Target, the type 3 secretion system stator protein from Thalassospira (possibly a single domain of it): MAFRIRNANSTISVDPSARVLKGETVDTIAQAKDIIEQAKQEAEQIRKDALDAFEAEKKRGFEEGIAEARLEEAERMLDNVSRTVNYFEKIEHDVVGLVSTAVTKVIGELDSQDLIFRIVRTGLAAVRTQNQVTVRLNPAESEAVKDKINDLLSAYPAISYLSVEPDVRLAPGACILETEIGSVEASLDTQLEAIHNSFERVLGSQGTTVTKPMVAGDN

Starting binder, a 67-residue minibinder: SIEEAVKAFRKLLPLLRRKVEGGGGGGNEPLASSLEFLADILEHYDDDDFKDIAEDLKKLADKVKSS

A model of the two together, with the target as the first chain:
């Protein structure tokens, strides 16, 4: 209950002995109500802001957690793919070795005259666009290739002149194909190495970086 | 033995076929020549498995040359 005090003294406390409150005392009570209402409004705003921040951080944390989990899953998938590719590359390399051994055994069972004819025939594919080719090979093998010269010519129609010349300096199983633009050495060992390298290049991964340093260090 | 050689080639052929069909055959001309030489050698033998393998090698060589 507000009482007005005649002497306008603001030091008087709330006294139940019922003195009249000053007009400033009534204004002080109204200001106190305004302060309390402002405090309530601020408290409500702080609670709203806290709830909004909580929900925003909860949503952000959820989205970040999903993104992190997806990144981790992608990394695991990439690692598994990489391990699988490396395993298959090793198997492919081992198969190339097995085939190289099998090819060597199969060729070793051929008659030497059949073998040299096939080496010459394959070597001619490298010079098949040349008009004139001279085949130089061991004298012991030259007659066998001469006897089948028409078979070689029919296989390579662009070659209009093919001669076979014996050369005592060439070992059995070796031949040199001479053309106007140069010569090509063909031998059993050269063919076996070309086969091995061809299969390794194809069955290895992207092997463009391997061709430079590995060739230089092969011993 | 012939049986070991047949097994080795039958492991090799699917690997090569997959690489050639995937476009990953860098040395196309050397690969085709190697496949043709091997096919020619295997056809020399009167063995049904080698003849089948030789035919597959030739088909693969033709695919390599046309790609």
């Amino acid at each position: 209950m507000a009482f007005r005090i005649r002497n306008a003294n603001s030091t008087i406390s709330v006294d139940p002995s019922a003195r009249v409150l000053k007009g400033e005392t009534v204004d002080t009570i109204a200001q106190a109500k305004d302060i309390i209402e402002q405090a309530k409004q601020e408290a409500e705003q702080i609670r709203k802001d806290a709830l909004d921040a909580f929900e925003a951080e909860k949503k952000r944390g959820f989205e970040e957690g999903i993104a992190e989990a997806r990144l981790e899953e992608a990394e695991r998938m990439l690692d598994n793919v990489s391990r699988t590719v490396n395993y298959f590359e090793k198997i492919e390399h081992d198969v190339v070795g097995l085939v190289s051994t099998a090819v060597t055994k199969v060729i070793g069972e051929l008659d030497s005259q059949d073998l040299i004819f096939r080496i010459v025939r394959t070597g001619l594919a490298a010079v098949r666009t040349q008009n004139q080719v001279t085949v130089r090979l061991n004298p012991a093998e030259s007659e066998a290739v001469k006897d089948k010269i028409n078979d070689l010519l029919s296989a390579y129609p662009a070659i209009s002149y093919l001669s076979v010349e014996p050369d005592v300096r060439l070992a059995p199983g070796a031949c040199i194909l001479e053309t106007e633009i140069g010569s090509v050495e063909a031998s059993l060992d050269t063919q076996l190495e070309a086969i091995h390298n061809s299969f390794e290049r194809v069955l290895g991964s992207q092997g463009t970086t391997v061709t430079k340093p590995m060739v230089a260090g092969d011993n | 033995s012939i049986e070991e050689a047949v097994k080795a080639f039958r492991k090799l052929l699917p690997l090569l076929r997959r690489k050639v069909e995937g476009g990953g055959g860098g040395g196309n001309e050397p690969l085709a020549s190697s496949l043709e030489f091997l096919a020619d050698i295997l056809e020399h033998y009167d063995d049904d498995d080698f003849k089948d393998i030789a035919e597959d090698l030739k088909k693969l060589a033709d695919k390599v040359k046309s790609s």

The site is a largely helical, hydrophobic surface edged with charged residues. The binder's first helix lies against target Val95, Leu98, Val99, Val103, Phe199, Val202 and Leu203. Its second helix shares part of that patch, extends to target Val106, Leu110 and Ile195, and forms salt bridges with Arg118 and Arg121. All structures and outcomes described here are computed predictions, not measurements. Each design is compared with the parent, the best design up to that point.

## Design 1: F9L+Y45F

Binder Phe9 rests on target Val103, while binder Tyr45 contacts Val106 and Leu110 and hydrogen-bonds to the Val106 backbone. With F9L+Y45F, the modelled interaction gets weaker, and the binder has no reliable placement. Losing either the ring at position 9 or the hydroxyl at position 45 could be responsible.

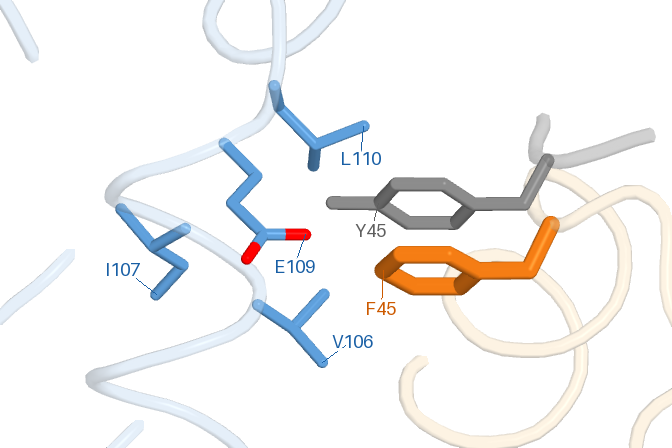
Y45F near target Val106, Ile107, Glu109 and Leu110, with the old side chain in gray, the new one in orange and target residues in blue. Throughout, dashed lines are the polar contacts of just the one model drawn; the text counts only contacts that most of the models share.

## Design 2: L12Q+L31I

Binder Leu12 sits among target Val95, Val99 and Phe199, and binder Leu31 meets Phe199 and Val202. L12Q+L31I scores far below the parent, with an uncertain binding mode. Glutamine brings a polar amide into a nonpolar patch and isoleucine branches closer to the backbone, so both are plausible causes.

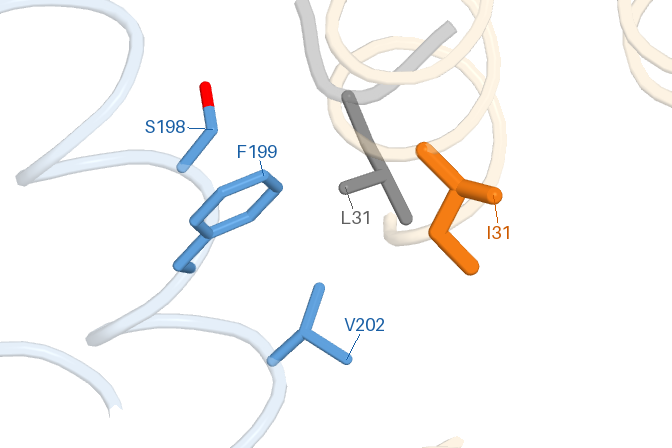
L31I, overlaid on the parent's pose, beside target Ser198, Phe199 and Val202.

## Design 3: L16H+G24V

Binder Leu16 touches target Phe199, Val202 and Leu203, whereas Gly24 lies in a binder loop with no consistent target contact. Predicted binding is much weaker for L16H+G24V, and no dependable complex emerges. Histidine may be too polar for these neighbors, or valine may restrict the glycine-rich loop.

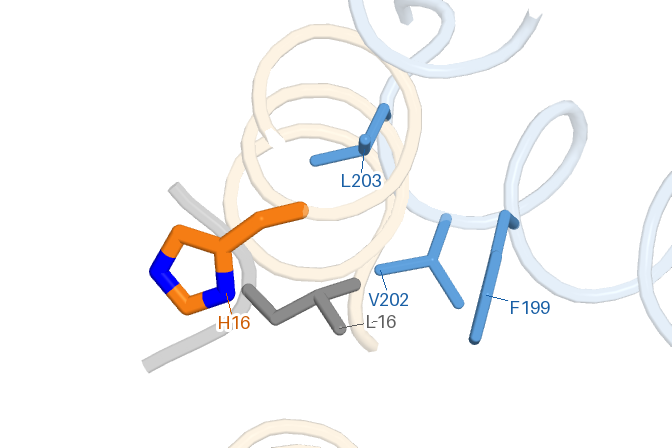
L16H, overlaid on the parent's pose, with target Phe199, Val202 and Leu203.

## Design 4: K19I+H44K

Binder Lys19 lies against target Val202 and Leu203, and binder His44 against Leu110. K19I+H44K is computed to be strongly unfavorable. The model cannot place the binder with confidence, so contacts offer no explanation. Isoleucine lacks lysine's reach, and the new lysine puts a positive charge near target Arg118, but either reason is conjecture.

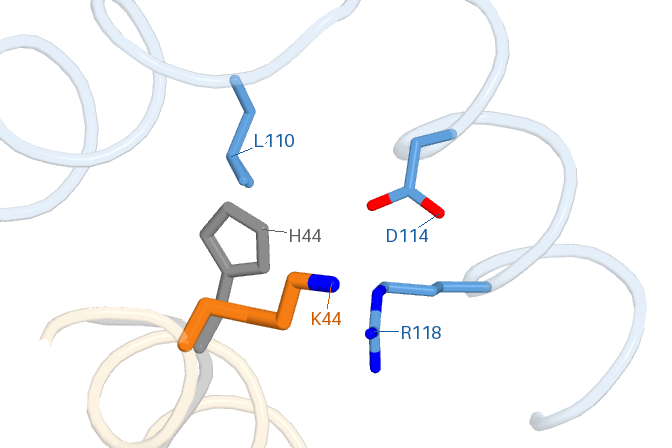
H44K near target Leu110, Asp114 and Arg118.

## Design 5: I2W

Binder Ile2, at the start of the first helix, makes no lasting contact with the target. With I2W, the modelled interaction gets much stronger, and this design becomes the parent.

Trp2 lies against target Lys105, Val106 and Glu109. Elsewhere, binder Ala5 gains contact with target Ala102, and binder Leu42 with Val106. The large indole ring probably reaches surface that isoleucine cannot, covering the valine and the aliphatic parts of the two charged side chains. The added contacts suggest that it also seats this end of the binder more closely.

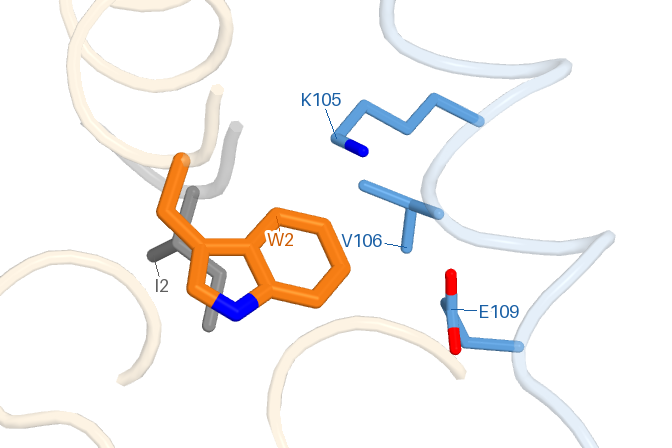
I2W with target Lys105, Val106 and Glu109.

## Design 6: L15M

Binder Leu15 contacts target Glu92, Val95 and Leu203. L15M scores below the parent. Met15 touches the same residues, so the contacts do not explain the drop. Leucine's compact, branched shape may simply fit better than a flexible methionine.

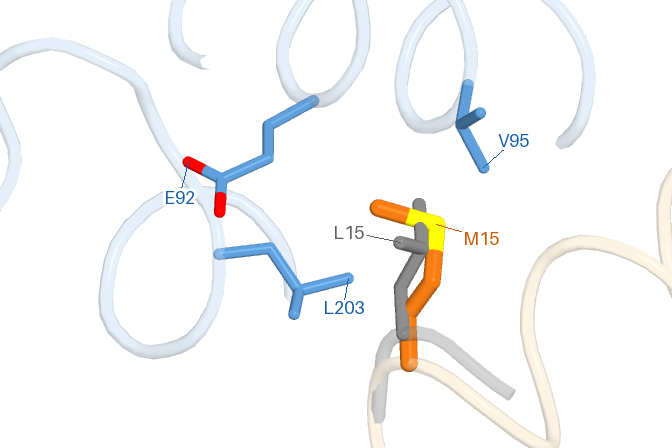
L15M among target Glu92, Val95 and Leu203.

## Design 7: L35I+F37L

In the binder's second helix, Leu35 touches target Phe199, and Phe37 rests against Arg118, Thr122 and Ile195. For L35I+F37L, predicted binding is far weaker and the docking is uncertain. Both edits stay hydrophobic, which suggests that size or shape matters at one or both positions.

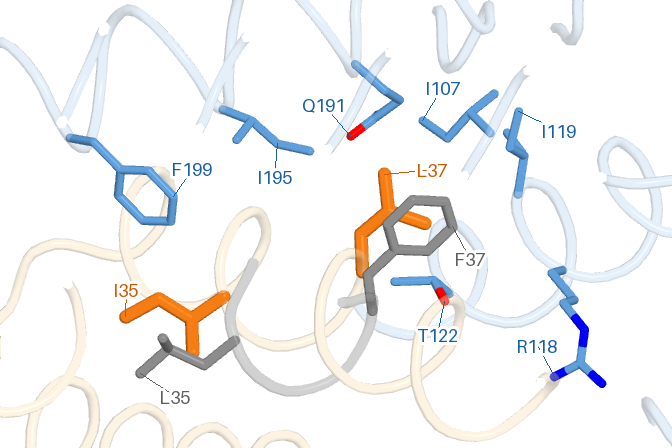
L35I+F37L with nearby target residues including Arg118, Thr122, Ile195 and Phe199.

## Design 8: A8G+F9L

Binder Ala8 contacts target Leu98 and Val99, and Phe9 in this parent covers Val99, Ala102 and Val103. A8G+F9L scores far below the parent and yields no trustworthy pose. Glycine removes a packing methyl group and tends to destabilize helices, while leucine offers less surface than phenylalanine. Either could loosen the first helix's fit.

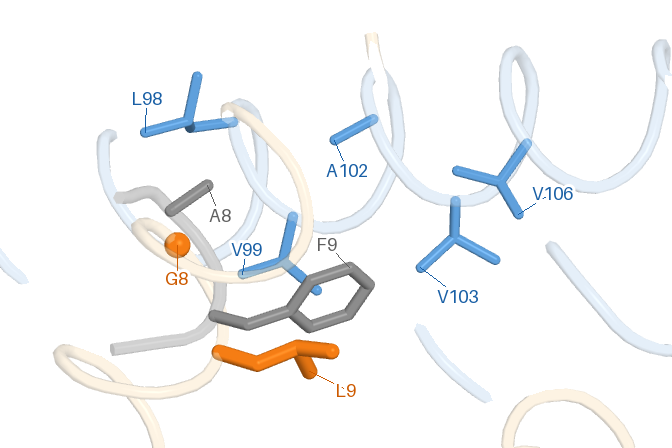
A8G+F9L facing target Leu98, Val99, Ala102, Val103 and Val106.

## Design 9: L31V

L31V shortens the binder leucine that meets target Phe199 and Val202. The edit is computed to be strongly unfavorable, leaving the binder's position unresolved. Together with the isoleucine in design 2, this suggests that the position needs leucine's shape and that a beta-branched side chain is a poor substitute.

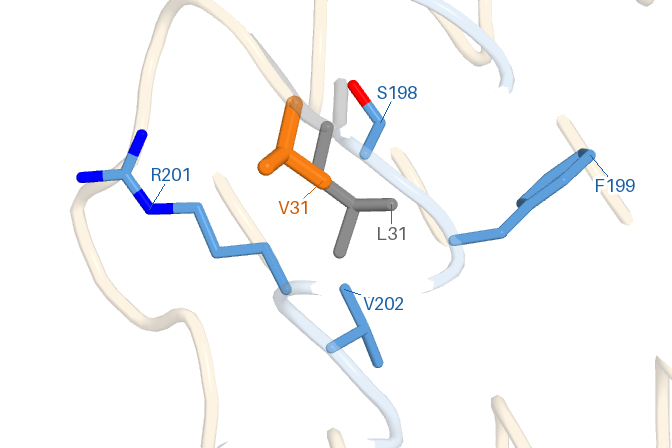
L31V near target Ser198, Phe199, Arg201 and Val202.

## Design 10: F37A

F37A removes the binder ring that lies against target Arg118, Thr122 and Ile195. The modelled interaction gets much weaker, and no convincing complex forms. This lone edit shows that Phe37 matters in the model. Its broad, flat ring probably fills space between target helices that alanine, and perhaps the leucine of design 7, leaves open.

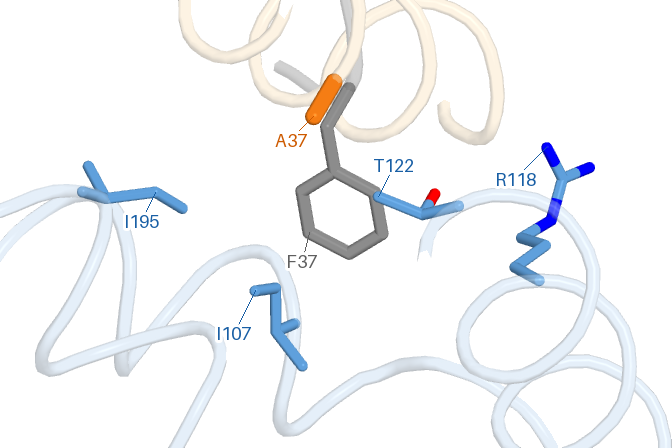
F37A, overlaid on the parent's pose, with target Ile107, Arg118, Thr122 and Ile195.

## Design 11: L12Y

L12Y replaces the binder leucine lying among target Val95, Val99 and Phe199. Predicted binding is much weaker, and the binder's placement is unreliable. Tyrosine may crowd the pocket and bury a hydroxyl without a partner. Like the glutamine in design 2, it points to a preference for a medium-sized, fully nonpolar side chain.

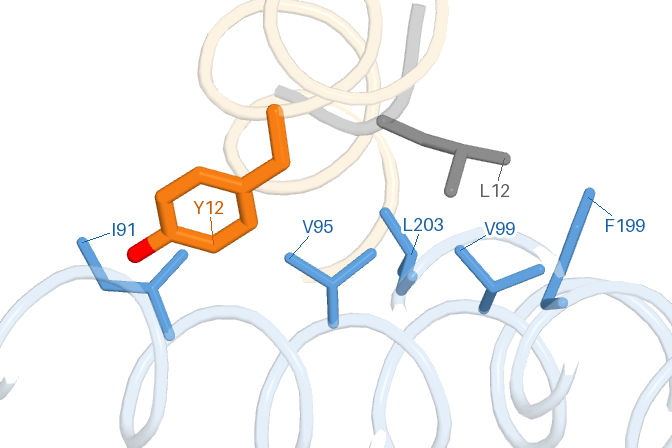
L12Y among target Ile91, Val95, Val99, Phe199 and Leu203.

## Design 12: G26R+S34N

Binder Gly26 is a loop residue with no regular target contact, while Ser34 touches target Ile195 and hydrogen-bonds to Ser198. G26R+S34N scores above the parent and replaces it, with I2W retained.

Asn34 keeps both of serine's contacts and adds hydrogen bonds to target Gln191 and the Ala194 backbone. Arg26 has no persistent target partner. Binder Lys19 gains a hydrogen bond to the target Leu203 backbone but loses a salt bridge with Glu92. Binder Ile41 and Phe50 pick up target Ile107 and Val106, respectively, while binder Leu16 and Lys19 lose Val202. The longer amide of Asn34, able to donate and accept hydrogen bonds, is the likelier source of the gain, although neither edit is tested alone.

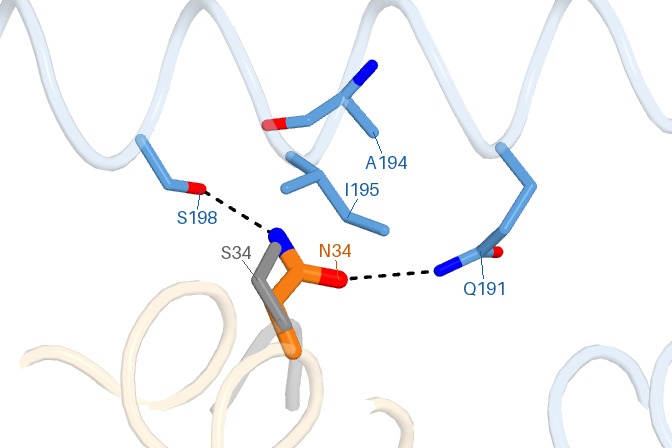
S34N with target Gln191, Ala194, Ile195 and Ser198.

## Design 13: F9I+L15V

In the current parent, binder Phe9 contacts target Val99 and Val103, and binder Leu15 contacts Glu92 and Val95. F9I+L15V is computed to be strongly unfavorable, with no well-defined pose. Both replacements are smaller and beta-branched, so they may weaken the first helix as well as its packing.

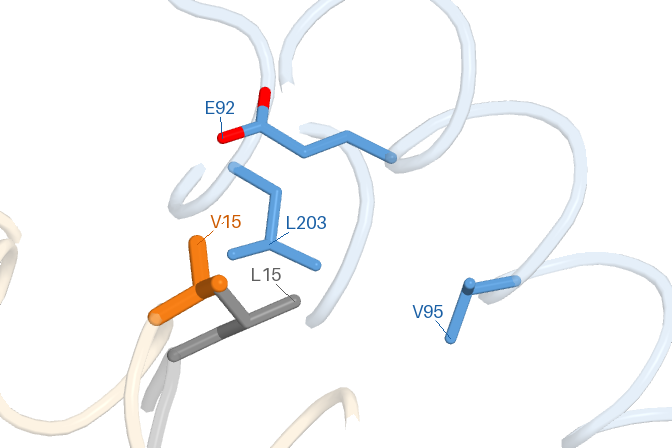
L15V near target Glu92, Val95 and Leu203.

## Design 14: D40E+L42K

Binder Asp40 forms salt bridges with target Arg118 and Arg121, and binder Leu42 touches Val106. With D40E+L42K, predicted binding is much weaker.

Neither new residue holds a consistent target contact. Binder Ile41 gains Val106, but binder Trp2 loses target Lys105 and Glu109, and Ala8 loses Val99. Glutamate keeps the charge, but its extra length may misplace the carboxylate, while lysine puts a charge where a nonpolar contact was. Their separate effects are unknown.

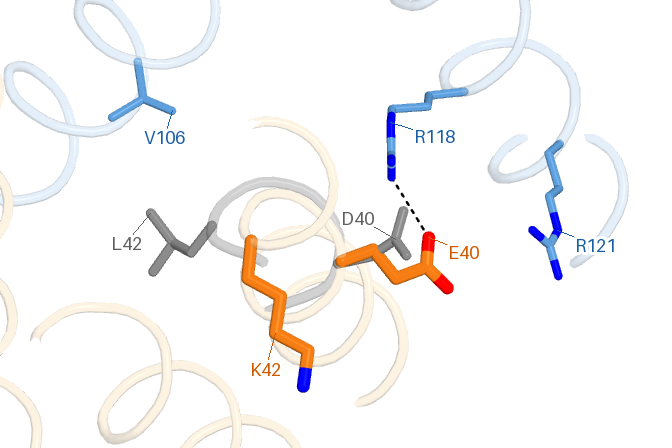
D40E+L42K with target Val106, Arg118 and Arg121.

## Design 15: F9I+L38Q

Binder Phe9 lies on target Val99 and Val103, and binder Leu38 sits among Val103, Ile195 and Phe199. F9I+L38Q scores far below the parent, and the complex is poorly determined. Burying a polar amide in this hydrophobic center is probably costly, but F9I also appears in design 13 and may contribute.

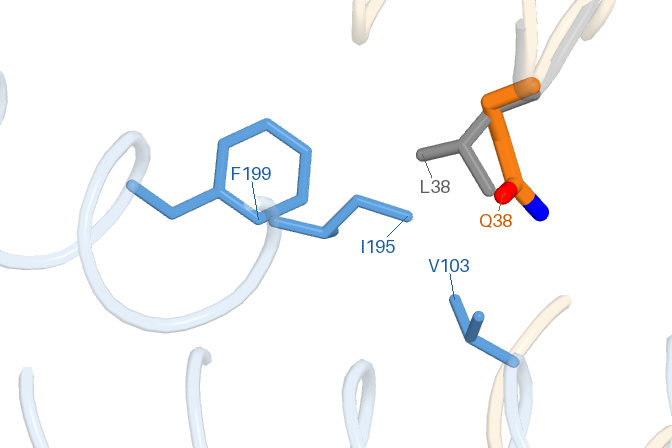
L38Q, overlaid on the parent's pose, with target Val103, Ile195 and Phe199.

## Design 16: K19H+N34Y

Binder Lys19 touches target Leu203 and hydrogen-bonds to its backbone. Binder Asn34 contacts Ile195 and hydrogen-bonds to Gln191, Ser198 and the Ala194 backbone. The modelled interaction gets far weaker with K19H+N34Y, and no clear binding mode remains. Histidine may fall short of the Leu203 backbone, and tyrosine may be too bulky for a spot that accommodates serine and asparagine.

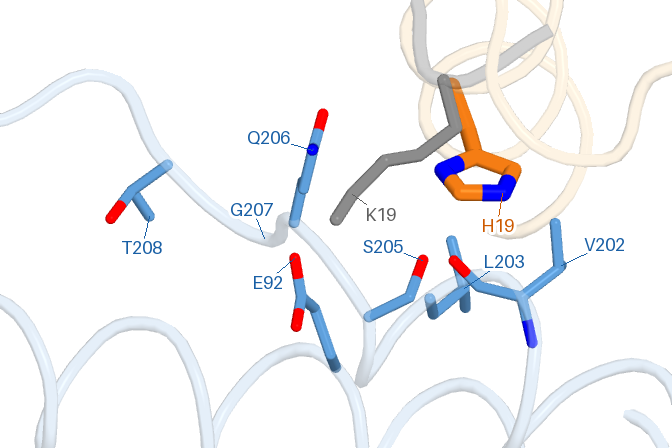
K19H, overlaid on the parent's pose, near target Glu92, Val202, Leu203 and Ser205 to Thr208.

## Design 17: H44P

Binder His44, late in the second helix, rests on target Leu110. H44P is computed to be strongly unfavorable.

Pro44 only grazes target Arg118. Binder Trp2 loses target Lys105, Phe37 loses Ile107, and Lys19 loses its hydrogen bond to the Leu203 backbone while regaining Val202. Proline gives up the Leu110 contact and probably distorts the helix, which could account for these more distant shifts.

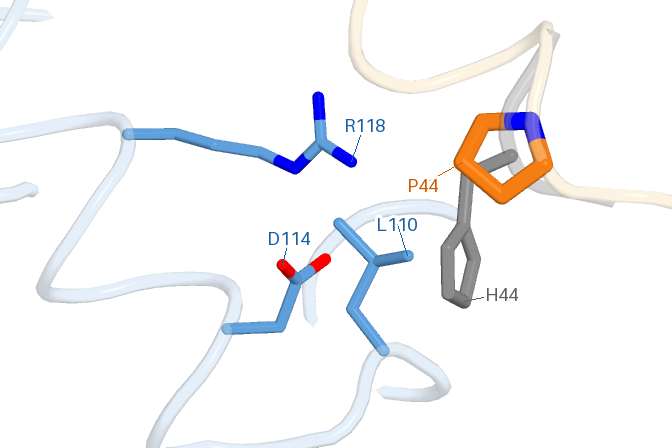
H44P near target Leu110, Asp114 and Arg118.

## The final design and what the target favors

The best design overall is design 12, which carries I2W+G26R+S34N. It scores far above the starting binder, and its interface is predicted with confidence.

Final sequence: SWEEAVKAFRKLLPLLRRKVEGGGGRGNEPLASNLEFLADILEHYDDDDFKDIAEDLKKLADKVKSS

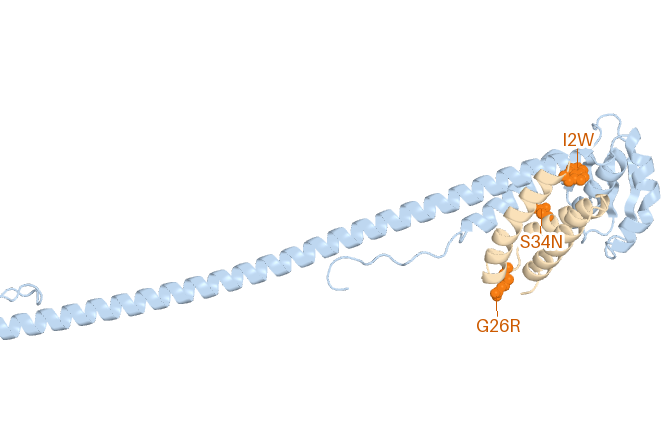
The final complex, with the target in pale blue, the binder in pale orange and the side chains that differ from the start as orange spheres.

The predictions favor a closely fitted hydrophobic core on target Val95, Val99, Val103, Ile195 and Phe199. Single edits support leucine at binder positions 12, 15 and 31, and phenylalanine at 37 against target Arg118, Thr122 and Ile195. Paired edits suggest, less firmly, keeping binder Ala8, Phe9, Leu16, Leu35, Leu38 and Leu42.

At the rim, the clearest computed gain comes from a large aromatic residue, tryptophan at binder position 2, over target Lys105, Val106 and Glu109. The models also favor His44 against target Leu110. With evidence only from paired edits, they lean toward polar groups of the right reach: Asn34 for target Gln191, Ala194 and Ser198, Asp40 for Arg118 and Arg121, Lys19 for the Leu203 backbone, and Tyr45 for the Val106 and Leu110 backbone.

The predictions disfavor polar groups in the core, smaller or beta-branched replacements for its leucines and phenylalanines, tyrosine at position 12 and proline at position 44. Even a conservative hydrophobic swap can weaken predicted binding, so shape appears to matter as well as hydrophobicity.